# A nanobody against an archaeal peptidase A2 domain protein

The target is a peptidase A2 domain-containing protein from an unclassified member of Candidatus Bathyarchaeota.

Target sequence: MIVKAEVTLKGLRGSEKCRALVDTGAIMTVVDRSLAEAIGVTYTSRKRSLTSATGHKLVGEIAIVRELTVEDEVLDYEKVLVVEFDGEVKKALRKLDVNDSIILGVTSVELASFLPDTTTGKLRKIEAFLF

Starting nanobody (VHH) sequence: QVQLQESGGGLVQAGGSLRLSCAASGRIDSIFNMGWFRQAPGKEREFVATVNSEADSTVYADFVKGRFTLSRDNAKNMVYLQMNSLKPEDTAVYYCGASEHFFGIRETSDVSYWGQGTQVTVSS

Computed backbone of the complex, before any changes:
């Protein structure tokens, strides 16, 4: 099953609570530019590229979200990649019955002490961090 | 786990055609991208073509444009590579690749699962 999670993004100007696709193959959480602007994020001078679902190279801007909640776990000052999602990406996300403006990455999931569970389509909480 | 099985490779004369198939099985419900890479002797594995199941888009490497066509059968979890106008330079092992990334694949590091490969040999 594809994995979905409840997330809340809180920025400098607003917040968004939604169901997000968990992309087990993505390192960073990816946020659409329109959503990032609406909540208010802090941009860095750092950029990173990725390949869009339509096969084109996209250049994203690394930004800080003041607070990202994954299910019941709050992450402060979470790094995200801000990209402009095109209409085909947004349509594909809506077809999956998830928010069309955020994809939750592995670093956010693991920092919140979760693992994706493809048998249930949900996150499973773990206590197995070694410091 | 996901298993990928290629078929359709073989020996063909230059100018000929082959159709490669890749069947996906196992826990395939989180696979967003399937495609083809190839590896010639002494070279690194290189991108050929990919398709995203949700964005309904197909991407080809520049060297393949106009000669190969990637298609899929979602009901059977199959992808096909129709290779026309084959050249000796197309001689390689062709690998099916699949990815759990929602965003596309173009690098070997983007691929989550590989098939065993199928040999394509184009004689002059």
């Amino acid at each position: 099953m594809i994995v979905k999670a409840e997330v809340t993004l809180k920025g400098l100007r607003g917040s968004e609570k939604c169901r997000a696709l968990v992309d087990t193959g993505a390192i960073m959480t990816v946020v659409d530019r329109s959503l990032a602007e609406a909540i208010g994020v802090t941009y860095t001078s750092r950029k990173r590229s990725l390949t869009s679902a339509t096969g084109h190279k996209l250049v994203g801007e690394i930004a800080i979200v003041r607070e990202l909640t994954v299910e019941d776990e709050v992450l402060d000052y979470e790094k995200v990649l801000v990209v402009e999602f095109d209409g085909e990406v947004k349509k594909a996300l809506r077809k999956l019955d998830v928010n069309d403006s955020i994809i939750l990455g592995v670093t956010s999931v693991e920092l919140a002490s979760f693992l994706p569970d493809t048998t249930t389509g949900k996150l499973r909480k773990i206590e197995a961090f070694l410091f | 786990q996901v298993q990928l099985q290629e078929s359709g490779g073989g020996l063909v004369q230059a100018g000929g055609s082959l159709r490669l198939s890749c069947a996906a099985s196992g826990r395939i419900d989180s696979i967003f991208n399937m495609g083809w890479f190839r590896q010639a002797p002494g070279k690194e594995r290189e991108f050929v073509a990919t398709v995203n199941s949700e964005a309904d888009s197909t991407v080809y490497a520049d060297f393949v444009k106009g000669r190969f066509t990637l298609s899929r059968d979602n009901a059977k979890n199959m992808v096909y590579l129709q290779m026309n106008s084959l050249k000796p330079e197309d001689t390689a092992v062709y690998y099916c690749g699949a990815s759990e990334h929602f965003f596309g694949i173009r690098e070997t590091s983007d691929v989550s699962y590989w098939g065993q490969g199928t040999q394509v040999t184009v004689s002059s």

Residues are numbered sequentially along each chain, not by an antibody scheme. Every structure and binding outcome here comes from computation, not experiment.

The site on the target comprises a loop from D23 to A26, a stretch of strand and loop from L50 to K57, and a helical face from E88 to L96, together with nonpolar M1, I2, L21 and I103. In the starting model, the binder's CDR3 sets F102 among target L21, V89, A92, L93, L96 and I103. CDR2 meets the helix and the region around target A53, while CDR1 reaches target M1, L21 and L96.

Each mutant is made from and compared with the reference, the best design so far.

## E100→R

The predicted grip of the E100→R mutant on the target neither tightens nor loosens appreciably. In CDR3, E100 hydrogen-bonds to target T24, whereas arginine only grazes D23 and T24. New hydrogen bonds from binder R27 to target T118 and binder S30 to the target M1 backbone may offset the loss. The starting design remains the reference.

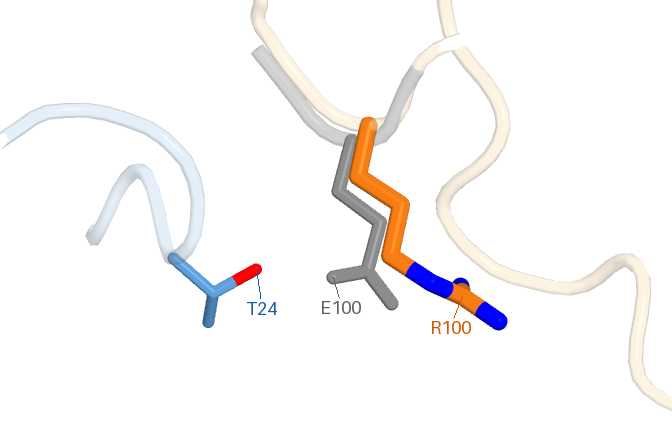
E100→R beside target T24, with the old side chain gray, the new one orange and target residues blue. Throughout, dashed lines are the polar contacts of just the one model drawn; the text counts only contacts that most of the models share.

## E107→S

It seems from the model that the E107→S mutant binds about as strongly as the reference. Neither side chain at this CDR3 position holds a lasting contact with the target. Binder H101 loses its hydrogen bond to the target G25 backbone at no evident cost. E107 stays.

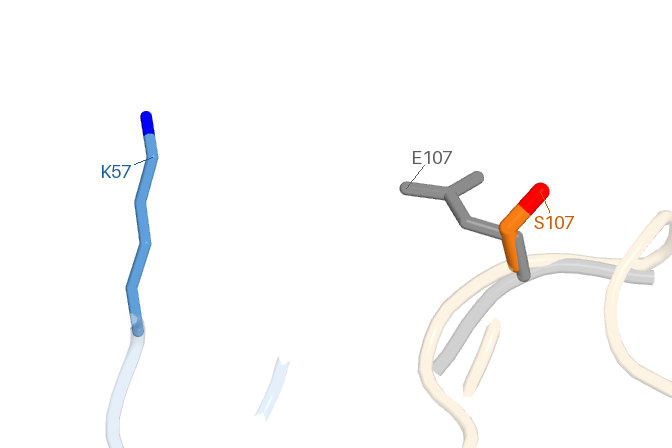
E107→S, shown with target K57.

## F32→R

For this binder, F32→R is predicted to hinder binding. F32 in CDR1 rests against target L21 and L96, and a charged group is probably a poor partner for these leucines. The mutant cannot be placed reliably on the target, so its contacts are unknown. F32 stays.

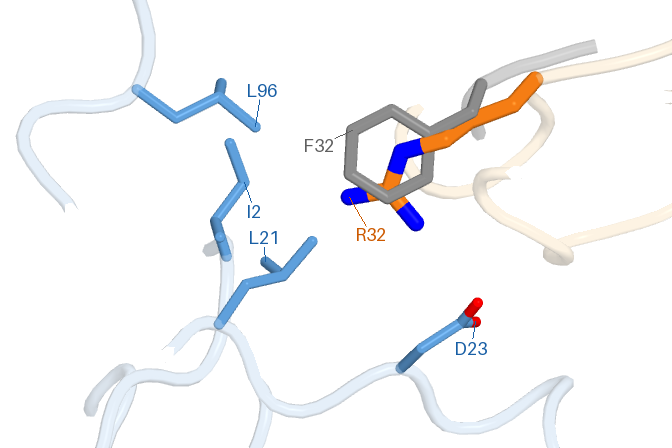
F32→R, shown with target I2, L21, D23 and L96.

## A55→V

Computed affinity following A55→V turns out higher. In CDR2, alanine lies against target A53, while valine lightly brushes A53, T54, E88 and A92. Binder S57 loses its hydrogen bond to the target A53 backbone. Valine may begin to fill the space between the target's loop and helix, though such faint contacts explain the gain only in part. This mutant becomes the reference.

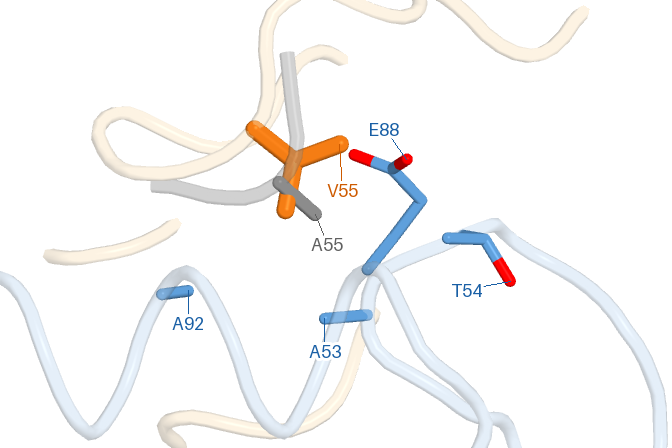
A55→V, shown with target A53, T54, E88 and A92.

## F103→L

With the reference as the baseline, F103→L raises predicted affinity. The CDR3 phenylalanine contacts target V30, L50, S52, F85 and I103. Leucine sits against target A26 and L50, and its backbone hydrogen-bonds to D23.

Elsewhere, the backbones of binder D56 and S57 gain hydrogen bonds to target E88, although D56 brings a like charge close to it. Binder D29, F32 and E100 lose their contacts with target M1, L21 and T24, respectively. The smaller side chain may let the binder settle into a better overall fit. The new reference carries A55→V + F103→L.

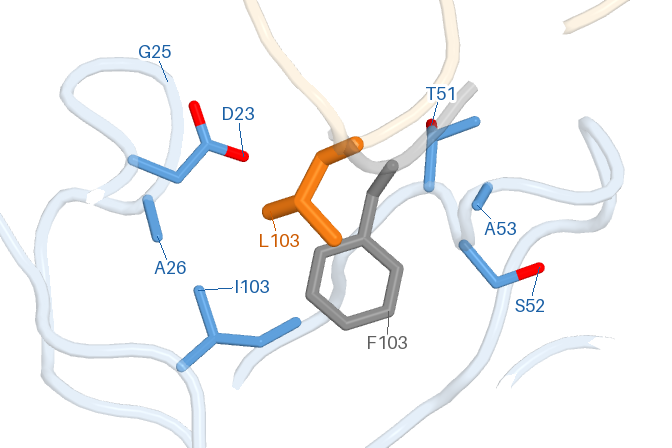
F103→L, shown with target residues including D23, A26, S52 and I103.

## E100→R alongside V55 and L103

The modelled grip of this E100→R mutant is about as tight as that of the reference. Binder E100 has already let go of target T24, and arginine finds no stable partner either, which fits the indifference to charge reversal. The replacement is not kept.

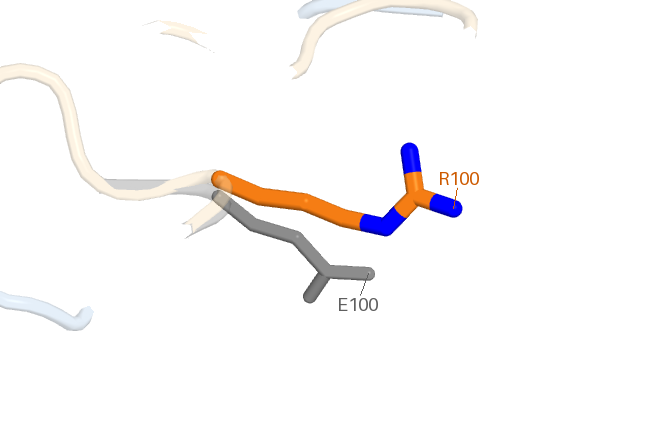
E100→R, with no target residue close enough to be drawn.

## V55→H

The V55→H mutant appears, in prediction, to bind far less strongly than the reference. Binder V55 now nestles against target A53 and E88, but histidine yields no trustworthy arrangement of the complex. Its flat, polar ring plausibly fits badly in a space suited to aliphatic groups. The reference is unchanged.

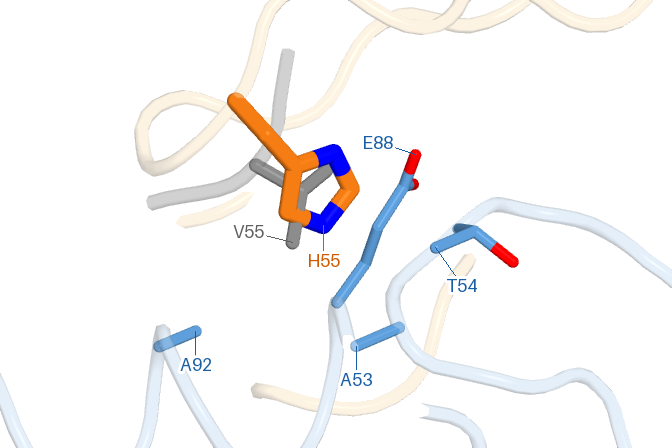
V55→H, shown with target A53, T54, E88 and A92.

## V55→I

For this binder, V55→I is expected to help binding. Isoleucine keeps valine's contacts with target A53 and E88 and adds T54, suggesting that the extra carbon fills the space more completely. Binder L103 gains contact with target S52, while binder N52 eases away from target A53. Binder D56 loses its backbone hydrogen bond to target E88 but also escapes the nearby like charge. The reference now carries A55→I + F103→L.

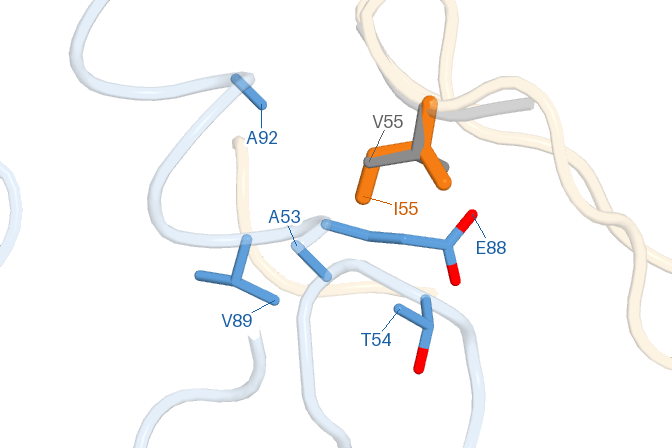
V55→I, shown with target A53, T54, E88, V89 and A92.

## N52→W

Predicted affinity following N52→W turns out far lower. In CDR2, N52 only skims target A53. Tryptophan lies against E88, V89 and A92 of the target helix, but the binder docks differently. The bulky ring probably cannot be housed in the previous arrangement, so its new contacts bring no net benefit. N52 stays.

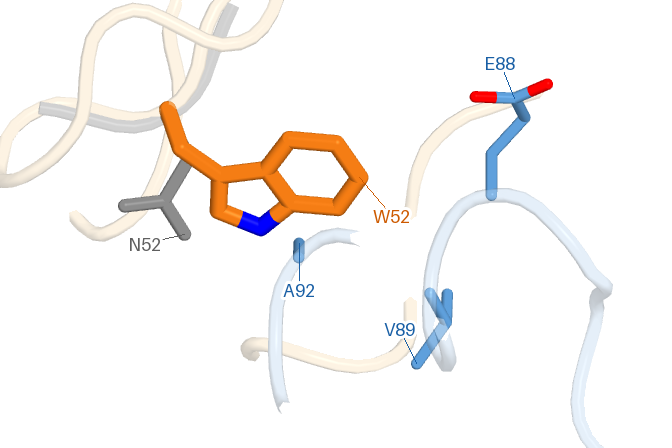
N52→W, with the old binder laid onto the new pose, beside target E88, V89 and A92.

## H101→N

Relative to the reference, H101→N sharply lowers computed affinity. This CDR3 histidine hydrogen-bonds to target T24 and rests on T24 and G25. Asparagine retains only the G25 contact, perhaps for lack of reach.

The binder also loses the F32 contact with target L96, the E54 salt bridge to target K95 and an S57 hydrogen bond to target E88. New packing against target M1, L21 and I103 apparently cannot compensate. H101 stays.

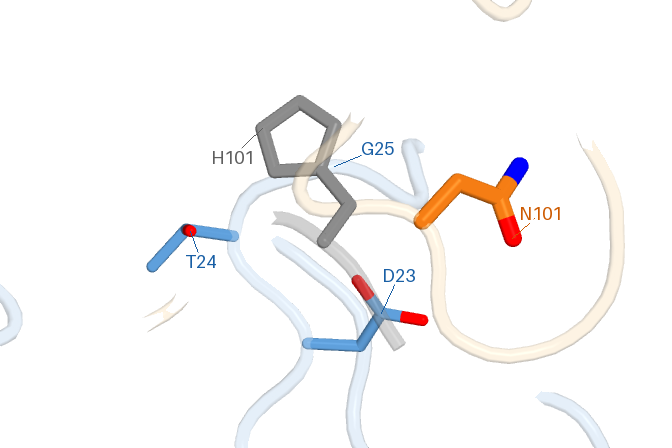
H101→N, shown with target D23, T24 and G25.

## F32→H

The predicted grip of the F32→H mutant loosens greatly. Binder F32 now lies against target I2 and L96, whereas histidine scarcely reaches I2. Binder E54 also loses its salt bridge and backbone hydrogen bond to target K95. Together with the arginine result, this suggests that the patch needs a nonpolar partner and that a ring alone is insufficient. F32 is retained.

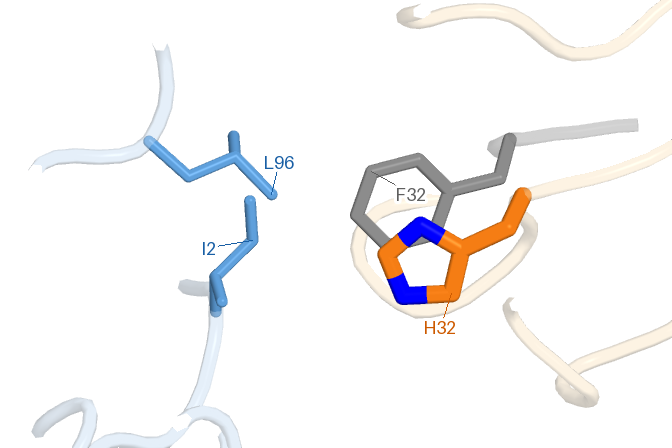
F32→H, shown with target I2 and L96.

## G104→L

It seems from the computation that the G104→L mutant binds far less strongly than the reference. In CDR3, G104 pairs backbone to backbone with target S52. Leucine moves this hydrogen bond to target T51 and presses against T51 and A53.

Binder D29, F32 and E100 recover earlier contacts, but E54 loses its packing with target A92 and its backbone hydrogen bond to K95, and binder V59 leaves target H56. A side chain here probably disturbs the close approach to the target strand. G104 stays.

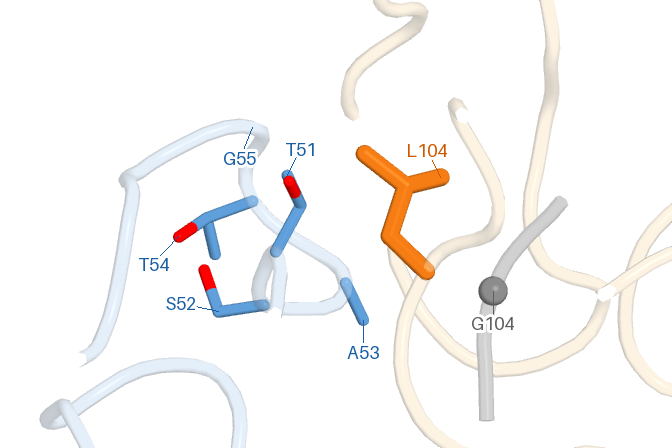
G104→L, shown with target T51 through G55.

## S57→D

For this binder, S57→D is predicted to hinder binding severely. In CDR2, S57 hydrogen-bonds to target E88 through both backbone and side chain. Aspartate would replace a hydroxyl donor with a negative charge facing that glutamate. Repulsion is a likely cause, although there is no dependable model of the mutant complex to confirm it. S57 stays.

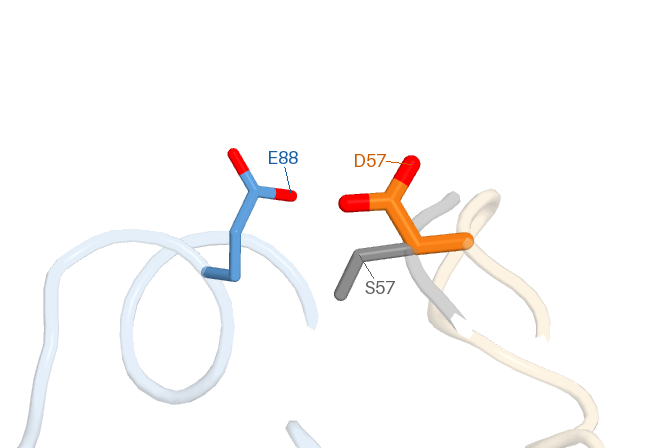
S57→D, shown with target E88.

## L103→Y

Modelled affinity following L103→Y turns out much lower. Tyrosine touches target V30, L50, T51, S52 and I103, much as phenylalanine does, but gives up leucine's contact with A26 and backbone hydrogen bond to D23. Hydrogen bonds from binder H101 to target T24 and from the binder E54 backbone to target K95 also disappear. Both aromatic residues fare worse than leucine, suggesting that a close fit against the target's D23 loop matters more than broad side-chain contact. L103 stays.

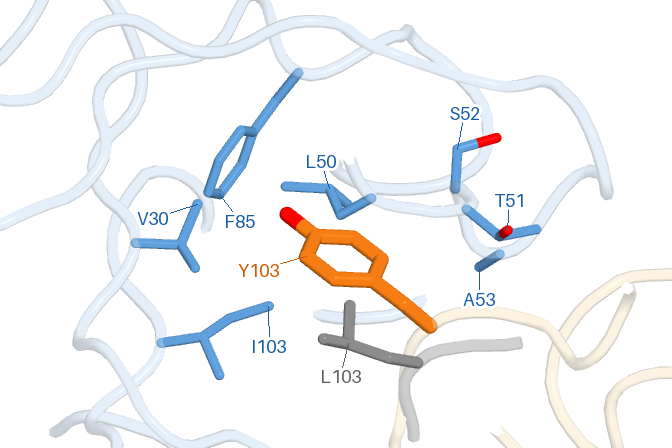
L103→Y, shown with target residues including V30, L50, S52, F85 and I103.

## R106→K

With the reference as the baseline, R106→K lowers predicted affinity. The CDR3 arginine lies along target T51 and K57 and hydrogen-bonds to the G55 backbone. Lysine touches target T51 and G55 without that bond, and binder V59 and H101 lose hold of target H56 and T24, respectively. Since the charge is preserved, the reach and hydrogen-bonding geometry of the guanidinium group probably matter. R106 stays.

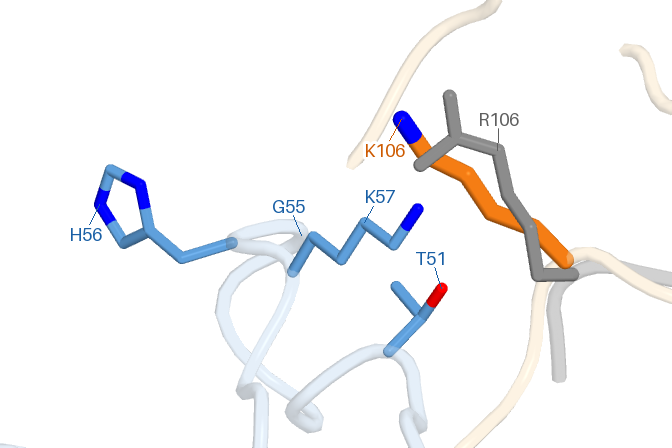
R106→K, shown with target T51, G55, H56 and K57.

## N52→S

The computed grip of the N52→S mutant loosens greatly. Asparagine's faint touch on target A53 gives way to no persistent contact, which hardly explains so large an effect. Binder S57 and H101 lose hydrogen bonds to target E88 and T24, and binder V59 leaves target H56, although CDR3 gains packing with target V89 and I103. With both a larger and a smaller residue faring badly, N52 may help to shape the binder's loops. The reference is unchanged.

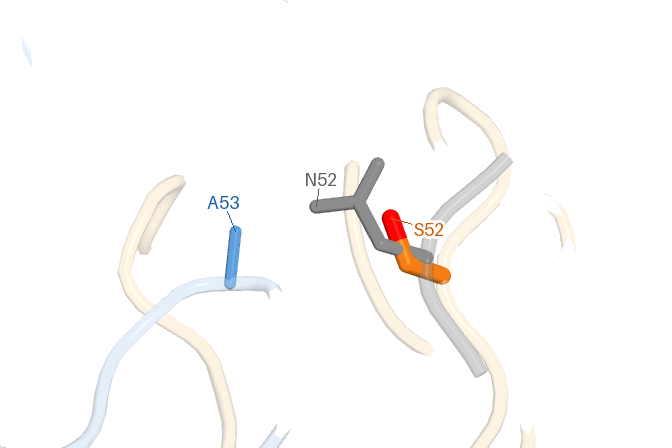
N52→S, shown with target A53.

## The resulting design

The best design is the V55→I mutant, which differs from the start by A55→I + F103→L. It is predicted to bind far better than the starting nanobody, and its interface is modelled with confidence.

Final sequence: QVQLQESGGGLVQAGGSLRLSCAASGRIDSIFNMGWFRQAPGKEREFVATVNSEIDSTVYADFVKGRFTLSRDNAKNMVYLQMNSLKPEDTAVYYCGASEHFLGIRETSDVSYWGQGTQVTVSS

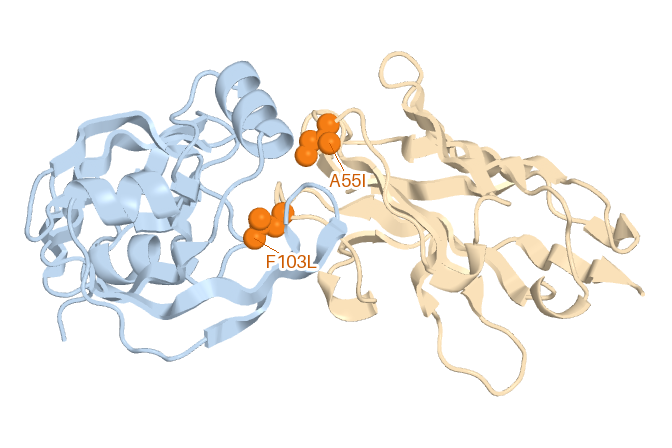
The whole final complex, with the target pale blue, the binder pale orange and the side chains that differ from the start as orange spheres.

## What this target wants from a binder

The predictions favor well-fitted aliphatic side chains at binder positions 55 and 103: isoleucine between target A53, T54 and E88, and leucine against target A26, L50 and S52. They also favor nonpolar F32 against target I2 and L96. Binder F102 occupies the hydrophobic patch around target L21 and L93, although no replacement tests its contribution.

The favored polar residues are binder S57 at target E88, H101 at target T24 and R106 at the target G55 backbone. Binder E54, also untested, pairs with target K95. Glycine is preferred at binder position 104, where the backbones meet, and asparagine at 52 despite its slight contact. Binder positions 100 and 107 tolerate the replacements tried, but E107 forms a salt bridge with target K57 in the final model, so its earlier tolerance may not carry over.

On the binder, the predictions argue against polar or charged residues at 32, histidine at 55, a negative charge at 57, aromatic rings at 103 and bulk at 104. They also disfavor a large ring at 52, and even the seemingly mild N52→S, H101→N and R106→K.